Side-chain changes in a minibinder against a DUF7693 protein

The starting design is an 80-residue minibinder that lays two helices against a DUF7693 domain-containing protein from Acaryochloris thomasi RCC1774. All structures and binding changes here are computed, not measured in the lab.

Target sequence: MKSILKSLLLTQWQKSQKFSSERPDFNDPTLYSDTDLQHSHCQVGPREVAEVLRKMISGEKNAQAVFDTFFLSCVSGDLFDFTIDDYKISLFIDDPGTFDYIESVTIEGRRAAYGDWKVDPEFLLSEEEQNQFQMLLENL

Starting design: SRARRERIREIEQQLRENHRAFKEKRKAGRQRYQALRQQGVNDPAIDEQVDQLHEAMTEAYQAFRAERERLLALLAEAAQ

Modelled complex:
């Protein structure tokens, strides 16, 4: 039932075709305070998430789509669900086949979402790592 | 039917508008964060403004998610 609704929504969203025109460069280490990277009120911190993404990039961990959906078929406003080993991750999609941000992460009952982080986890990755992440998502 | 298709189209437009509005707030929030941290790191006055910004972004995200879930439920009903 849920996958059928997602399939219908995916088709109906295809008209949203604008790419995100700008992505601020948050890779500058002088822009991050140690206190901003703490996760005092969430169970999964941004550093843990970034490290999981790095392990997907290196091949140490394996990624799989959770539903019968493809990352490249997602349109703006979709959530794309996938796993990196035991980590369950939801992404928002900005343009068709382009990830926007990590919406939530769940690992063995621990959960964190966008509103729990002062710094988005994906911005702890270098620009090259973000590009590699996008390229690997395109194979899901 | 034409009425069903028109209702679906209306809901889809609202979903796009809701997403666009949050995307603009997220972009503004990122720019504000960057500007604040350019003014100071480990500065208590700036830290307070970062905390206020984070609270505002959390509220915006919760509003966005609630409206999205409402619209998706309406879309499922319309698609029956």
């Amino acid at each position: 039932m849920k996958s059928i609704l997602k399939s219908l929504l995916l088709t109906q969203w295809q008209k949203s075709q604008k790419f995100s025109s700008e992505r601020p460069d948050f890779n500058d280490p002088t822009l991050y305070s140690d206190t901003d990277l703490q996760h005092s009120h969430c169970q999964v911190g941004p550093r843990e998430v970034a490290e999981v993404l790095r392990k997907m990039i290196s091949g140490e961990k394996n990624a799989q789509a959770v539903f019968d959906t493809f990352f490249l078929s997602c349109v703006s406003g979709d959530l794309f669900d996938f796993t990196i080993d035991d980590y369950k991750i939801s992404l928002f999609i900005d343009d068709p086949g382009t990830f926007d941000y990590i919406e939530s992460v769940t690992i063995e009952g621990r959960r964190a979402a966008y509103g729990d982080w002062k710094v988005d986890p994906e911005f702890l990755l270098s620009e090259e790592e973000q590009n590699q992440f996008q390229m690997l998502l395109e194979n899901l | 039917s034409r009425a069903r298709r028109e209702r679906i189209r209306e809901i889809e437009q609202q979903l796009r508008e809701n997403h666009r509005a949050f995307k603009e707030k997220r972009k503004a929030g990122r720019q504000r964060y960057q500007a604040l941290r350019q003014q100071g790191v480990n500065d208590p006055a700036i830290d307070e403004q970062v905390d206020q910004l984070h609270e505002a972004m959390t509220e915006a995200y919760q509003a966005f998610r609630a409206e999205r879930e409402r619209l998706l439920a309406l879309l499922a009903e319309a698609a029956q």

On binder helix 1, Lys23, Arg26, Arg30 and Arg37 form salt bridges with acidic target residues, while His19, Phe22 and Tyr33 pack against the surface. Val41, in the binder's loop, rests on target Ser33. On helix 2, Asp51 and His54 meet target Lys118, Tyr61 and Arg65 engage target Glu103, and Phe64 and Arg68 lie against target Phe92. Each mutant is made from and compared with the template, the best binder so far.

1. The Y33L+V50H mutation is predicted to compromise affinity. In the template, Tyr33 hydrogen-bonds to target Asp36 and the backbone of target Leu31, whereas Val50 only grazes that aspartate. Leucine cannot make those bonds, a plausible cost, but the mutant has no reliable pose and neither substitution is isolated.

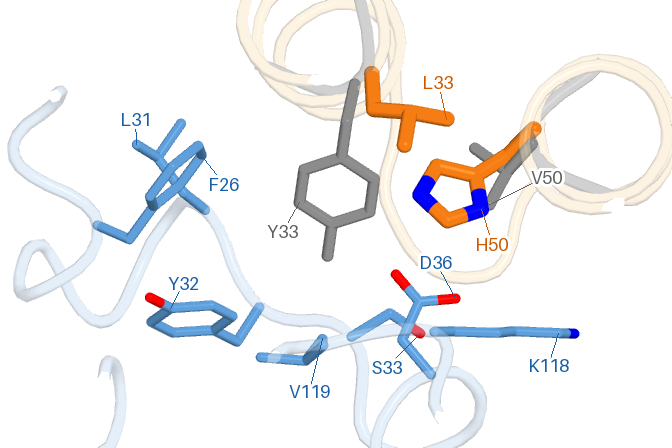
Y33L+V50H laid onto the template's pose near target Leu31, Tyr32 and Asp36, with old side chains gray, new ones orange and target residues blue. These views use one predicted model apiece and draw its polar contacts as dashes; the discussion ignores those that don't recur across predictions.

2. R16W+V50L is likely to be detrimental to binding. Binder Arg16 has no stable contact and Val50 only a marginal one, and the mutant cannot be placed with confidence. The contacts do not explain the loss.

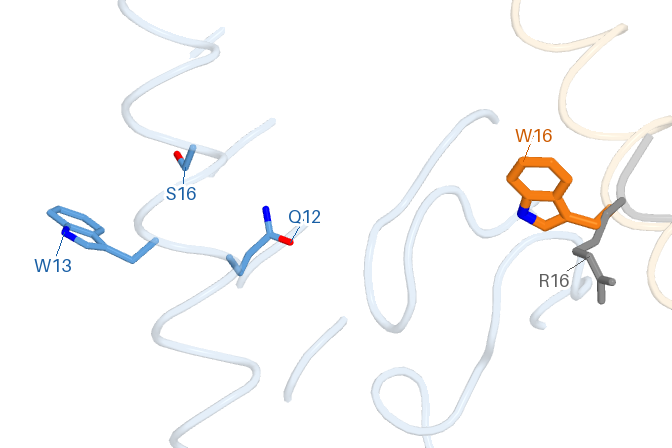
R16W with target Gln12, Trp13 and Ser16.

3. With H19R present, the binder's hold is expected to tighten greatly. Binder His19 hydrogen-bonds to target Ser76 and rests on target Gly77. Arginine engages both and also reaches the target's Phe92, Asp94 and Asp95, forming salt bridges with the aspartates. Its length and charge probably suit this acidic patch. The pose shifts: binder Tyr61 gains target Tyr101, while binder Thr58 loses its bond to target Gly115 and binder Arg68 leaves target Leu79. This mutant becomes the template.

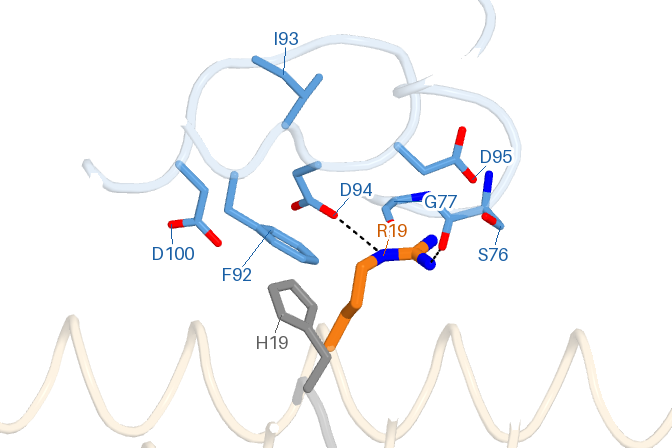
H19R with target Ser76, Gly77, Phe92, Asp94 and Asp95.

4. V41Y+F64L, when modelled, hurts binding badly. Tyrosine may be too bulky where valine meets target Ser33, or leucine may cover target Phe92 less well than an aromatic ring does. With two substitutions and no trustworthy pose, both ideas remain guesses.

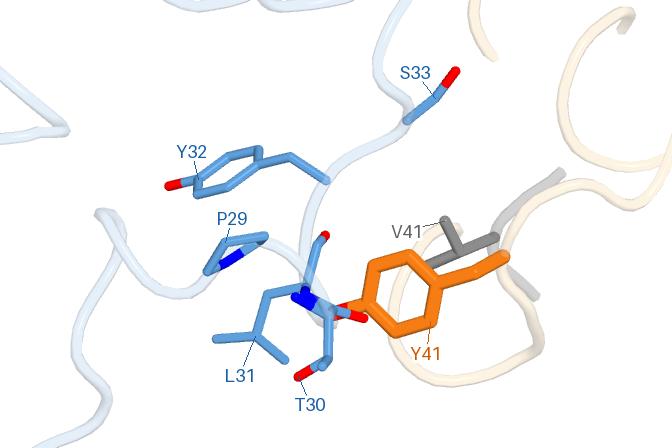
V41Y laid onto the template's pose, with target Leu31, Tyr32 and Ser33.

5. The K27R mutant does essentially nothing to predicted binding. Neither lysine nor arginine makes a lasting contact here, and the charge is unchanged. The template keeps Lys27.

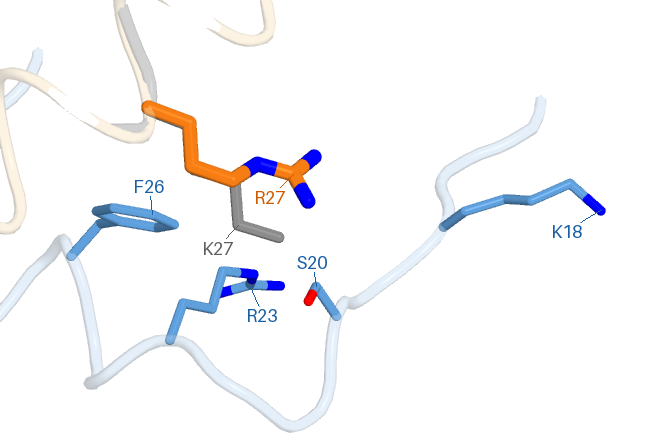
K27R with target Lys18, Ser20, Arg23 and Phe26, the old binder laid onto the new pose.

6. The takeaway for R19H+Q62D is that predicted binding deteriorates. Restoring histidine removes the salt bridges to target Asp94 and Asp95 and leaves only packing against target Gly77. The pose shifts and recovers the contacts lost in mutant 3, apparently without compensating. Binder position 62 has no stable contact either way, so the reversal is the likelier cause.

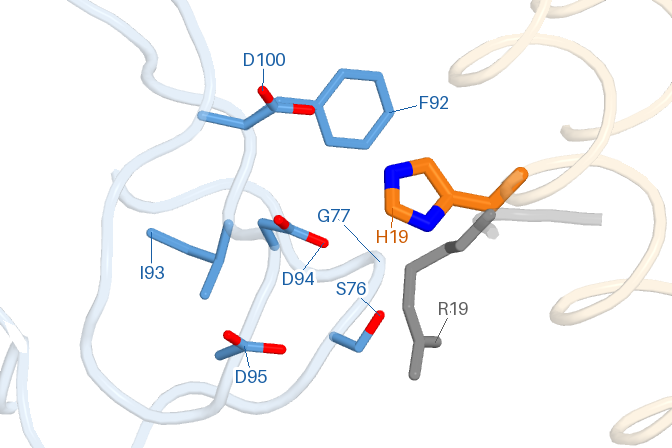
R19H with target Gly77, Phe92, Asp94 and Asp95.

7. The T58R+R65W mutation boosts predicted affinity by a large margin. Binder position 58 only skims the target before and after. At binder position 65, a salt bridge to target Glu103 gives way to tryptophan packing against target Leu79 and Glu103. Covering the leucine with a broad ring may drive the gain, though neither substitution is tested alone. As the pose shifts, binder Lys23 gains a bridge to target Asp95, and binder Arg26 loses those to target Asp120 and Glu122. Both substitutions join H19R in the template.

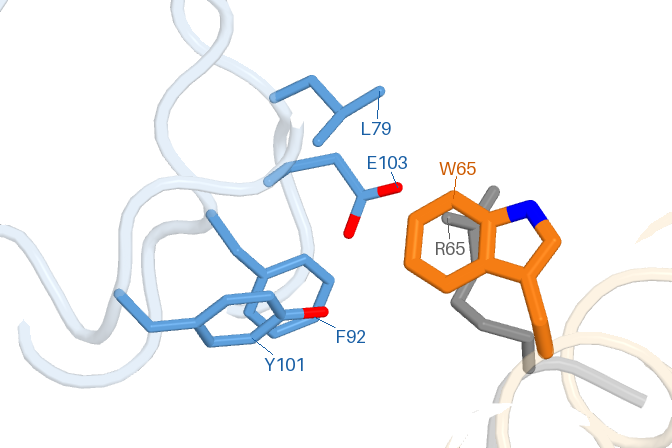
R65W with target Leu79, Phe92, Tyr101 and Glu103.

8. V50S+R58Y is likely to be neutral for binding. Serine, like valine, only brushes target Asp36 and Lys118. Tyrosine settles against target Gly115, which arginine grazes, but this seems to add little, and the template stands.

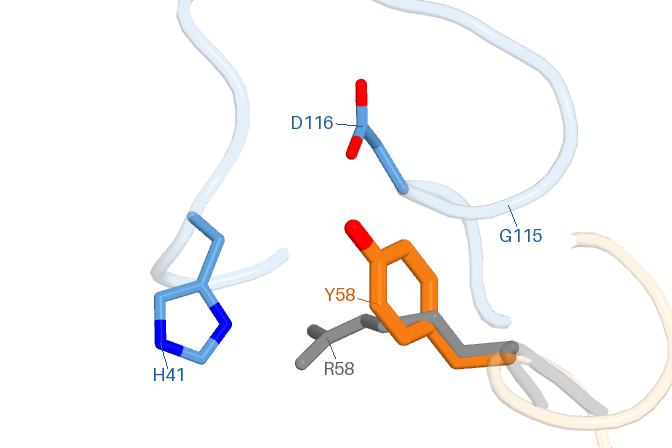
R58Y with target His41, Gly115 and Asp116.

9. With Y33F present, the binder's grip is expected to hold. Phenylalanine keeps the packing against the target's Tyr32, Asp36 and Val119 but loses the hydrogen bond to the aspartate. The hydroxyl thus looks dispensable, suggesting that mutant 1 suffers instead from losing the ring or gaining histidine. The template retains Tyr33.

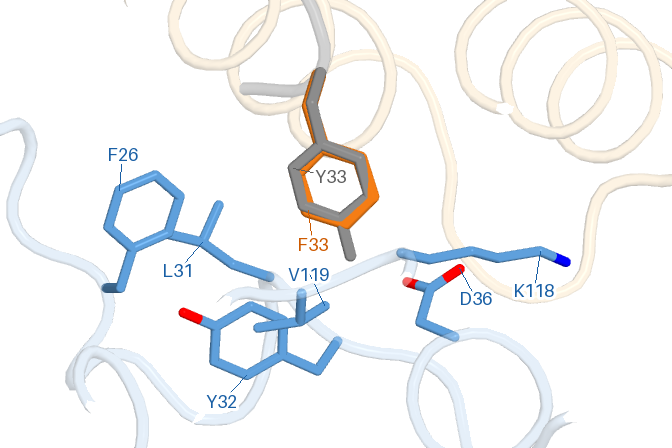
Y33F with target Tyr32, Asp36 and Val119.

10. Evaluated by computation, R26D+Q34H hurts binding. Binder Arg26 pairs with target Asp100 and lies against target Tyr101 and Tyr114. Aspartate contacts only the last of these and brings negative charge to an acidic surface, a likely penalty. Binder His34 picks up target Pro24, but its own effect cannot be separated.

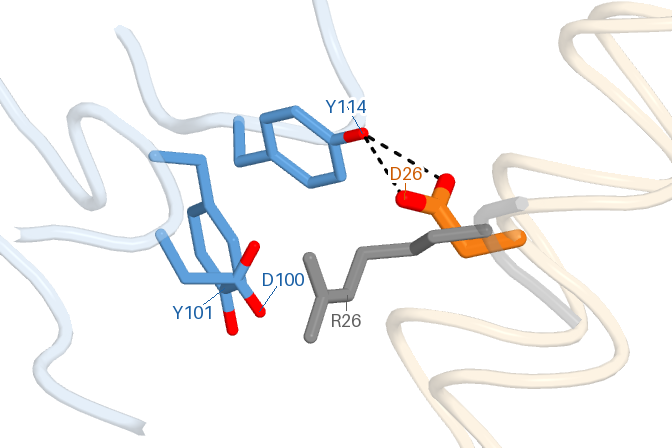
R26D with target Asp100, Tyr101 and Tyr114.

11. The F22D mutant makes essentially no difference to predicted binding. Yet binder Phe22 packs against target Tyr101 and Tyr114, aspartate has no stable partner, and the shifted pose sheds further packing. The contacts do not account for this tolerance. The template is unchanged.

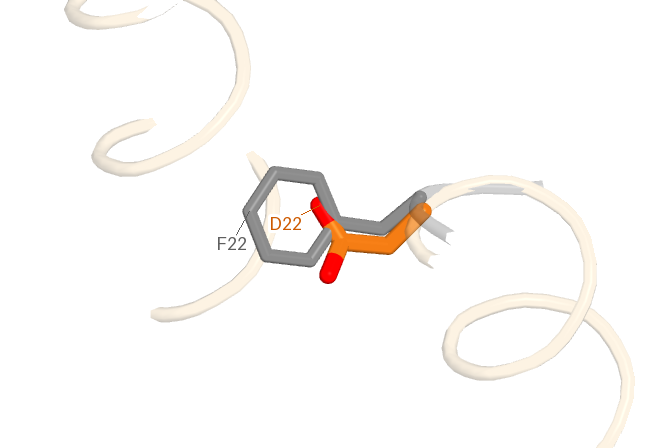
F22D, with the old binder laid onto the new pose and no target residue near enough to draw.

12. For R30M+H54Y, the takeaway is that modelled binding holds steady. Methionine gives up the salt bridge to target Asp120 but stays against target Phe123. Tyrosine preserves histidine's hydrogen bond to the target Gly115 backbone and its packing against target Lys118, while adding the target's His41, Asp116 and Trp117. A loss and a gain may cancel, or both may be minor. Neither is carried forward.

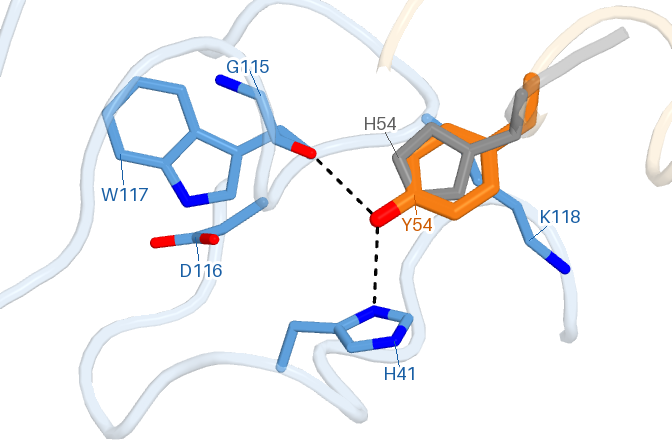
H54Y with target His41, Gly115, Asp116, Trp117 and Lys118.

13. The D51W mutation is predicted to spare affinity. The salt bridge to target Lys118 disappears, and tryptophan finds no lasting contact. In the shifted pose, binder His54 trades its backbone hydrogen bond for packing against target Asp116 and Trp117. Both polar contacts therefore seem replaceable, though the template keeps Asp51.

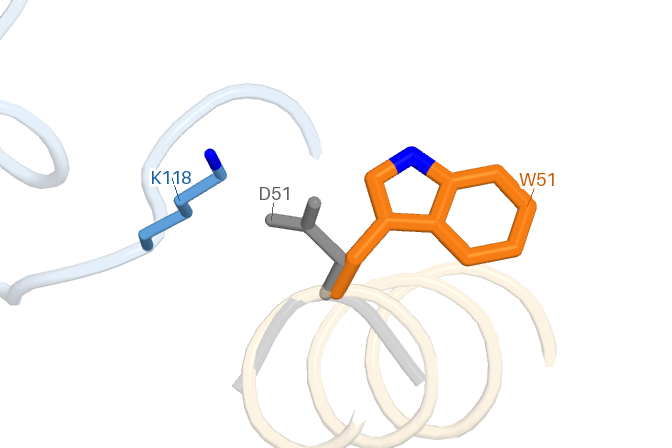
D51W with target Lys118.

14. Q34F+H54I is predicted to be highly detrimental to binding. Phenylalanine gains packing against target Phe26 and Tyr32, where glutamine only brushes the former. Isoleucine stays against target Lys118 but cannot hydrogen-bond to target Gly115. Since mutant 13 tolerates losing that bond, the trouble may lie in replacing a flat, polar ring with a branched chain, or in Q34F.

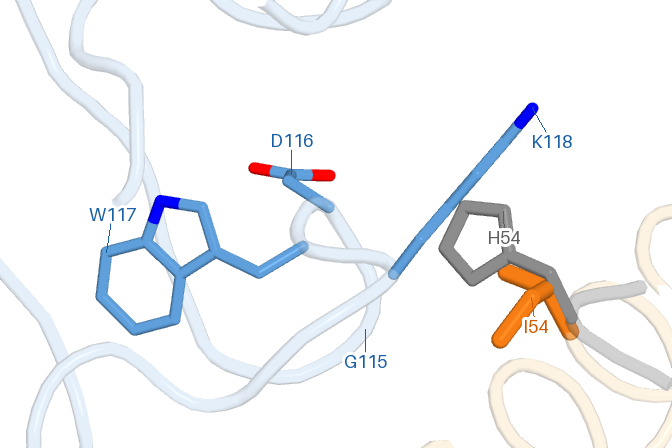
H54I with target Gly115, Asp116, Trp117 and Lys118.

15. With H54K present, the binder's hold is expected to loosen sharply. This single substitution shows that binder position 54 is sensitive, although no dependable pose emerges. Lysine lacks the ring shared by histidine and tyrosine, and its charge may repel target Lys118.

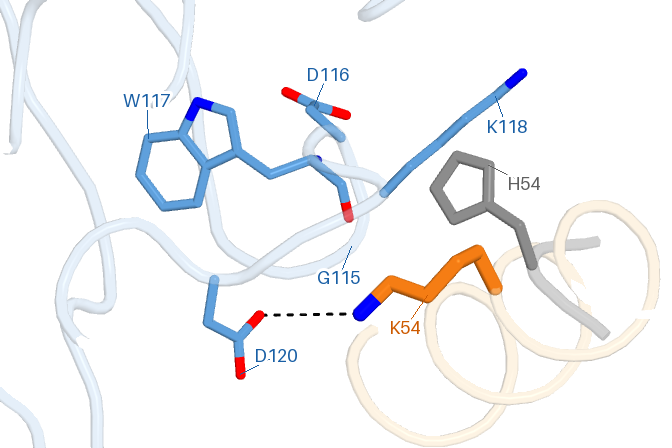
H54K with target Gly115, Trp117, Lys118 and Asp120.

16. R26Q+D51R, when modelled, hurts binding severely. Glutamine still lies against target Tyr101 and Tyr114 but loses the salt bridge to target Asp100, as aspartate does in mutant 10. D51R removes the bridge to target Lys118, a loss tolerated in mutant 13. The missing charge at binder position 26 is thus a suspect, perhaps compounded by repulsion between the new arginine and target Lys118.

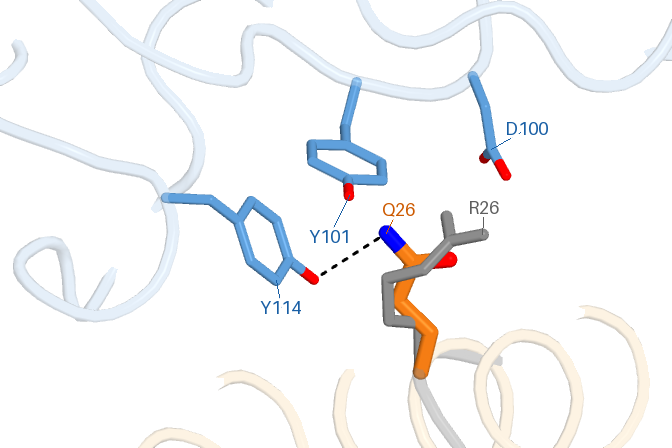
R26Q with target Asp100, Tyr101 and Tyr114.

17. The R37E mutant reduces predicted binding. Binder Arg37 forms a salt bridge with target Asp36, whereas glutamate makes no stable contact and the pose shifts. Reversing the charge probably turns attraction into repulsion.

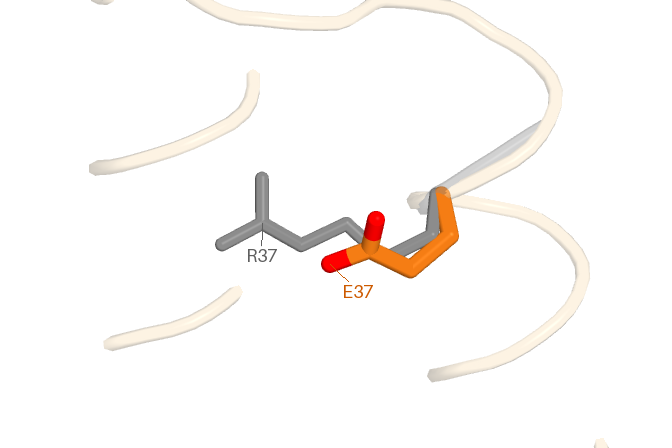
R37E, with the old binder laid onto the new pose and no target residue near enough to draw.

The best design overall is mutant 7, carrying H19R+T58R+R65W. It has a confidently modelled interface and is predicted to bind far better than the start.

Final design: SRARRERIREIEQQLRENRRAFKEKRKAGRQRYQALRQQGVNDPAIDEQVDQLHEAMREAYQAFWAERERLLALLAEAAQ

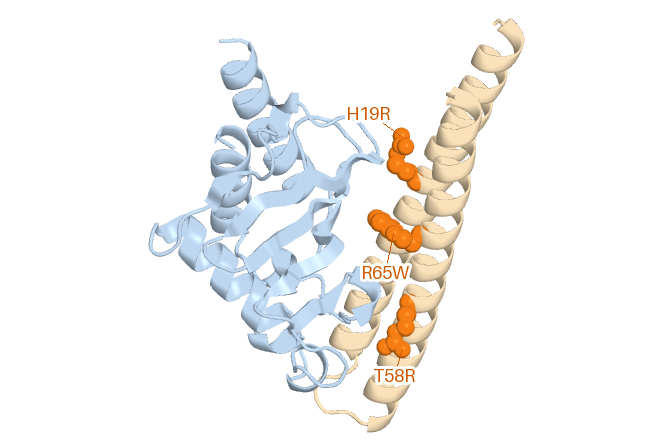
The final complex, with the target pale blue, the binder pale orange and the H19R, T58R and R65W side chains as orange spheres.

On helix 1, the predictions favor long, positive side chains facing the target's aspartates. The clearest cases are binder Arg19, beside target Asp94, and binder Arg37, opposite target Asp36. Paired substitutions also support binder Arg26 at target Asp100. Tyrosine and phenylalanine serve about equally at binder position 33.

On helix 2, they favor a ring that can hydrogen-bond at position 54, either histidine or possibly tyrosine, against target Gly115 and Lys118. They also favor binder Trp65 over target Leu79, although its gain is seen only together with T58R. Binder Val41 and Phe64 are safest kept, while binder positions 22, 27 and 51 tolerate the single substitutions tried. The main things to avoid in the binder are acidic residues at 26 or 37 and lysine, or probably isoleucine, at 54.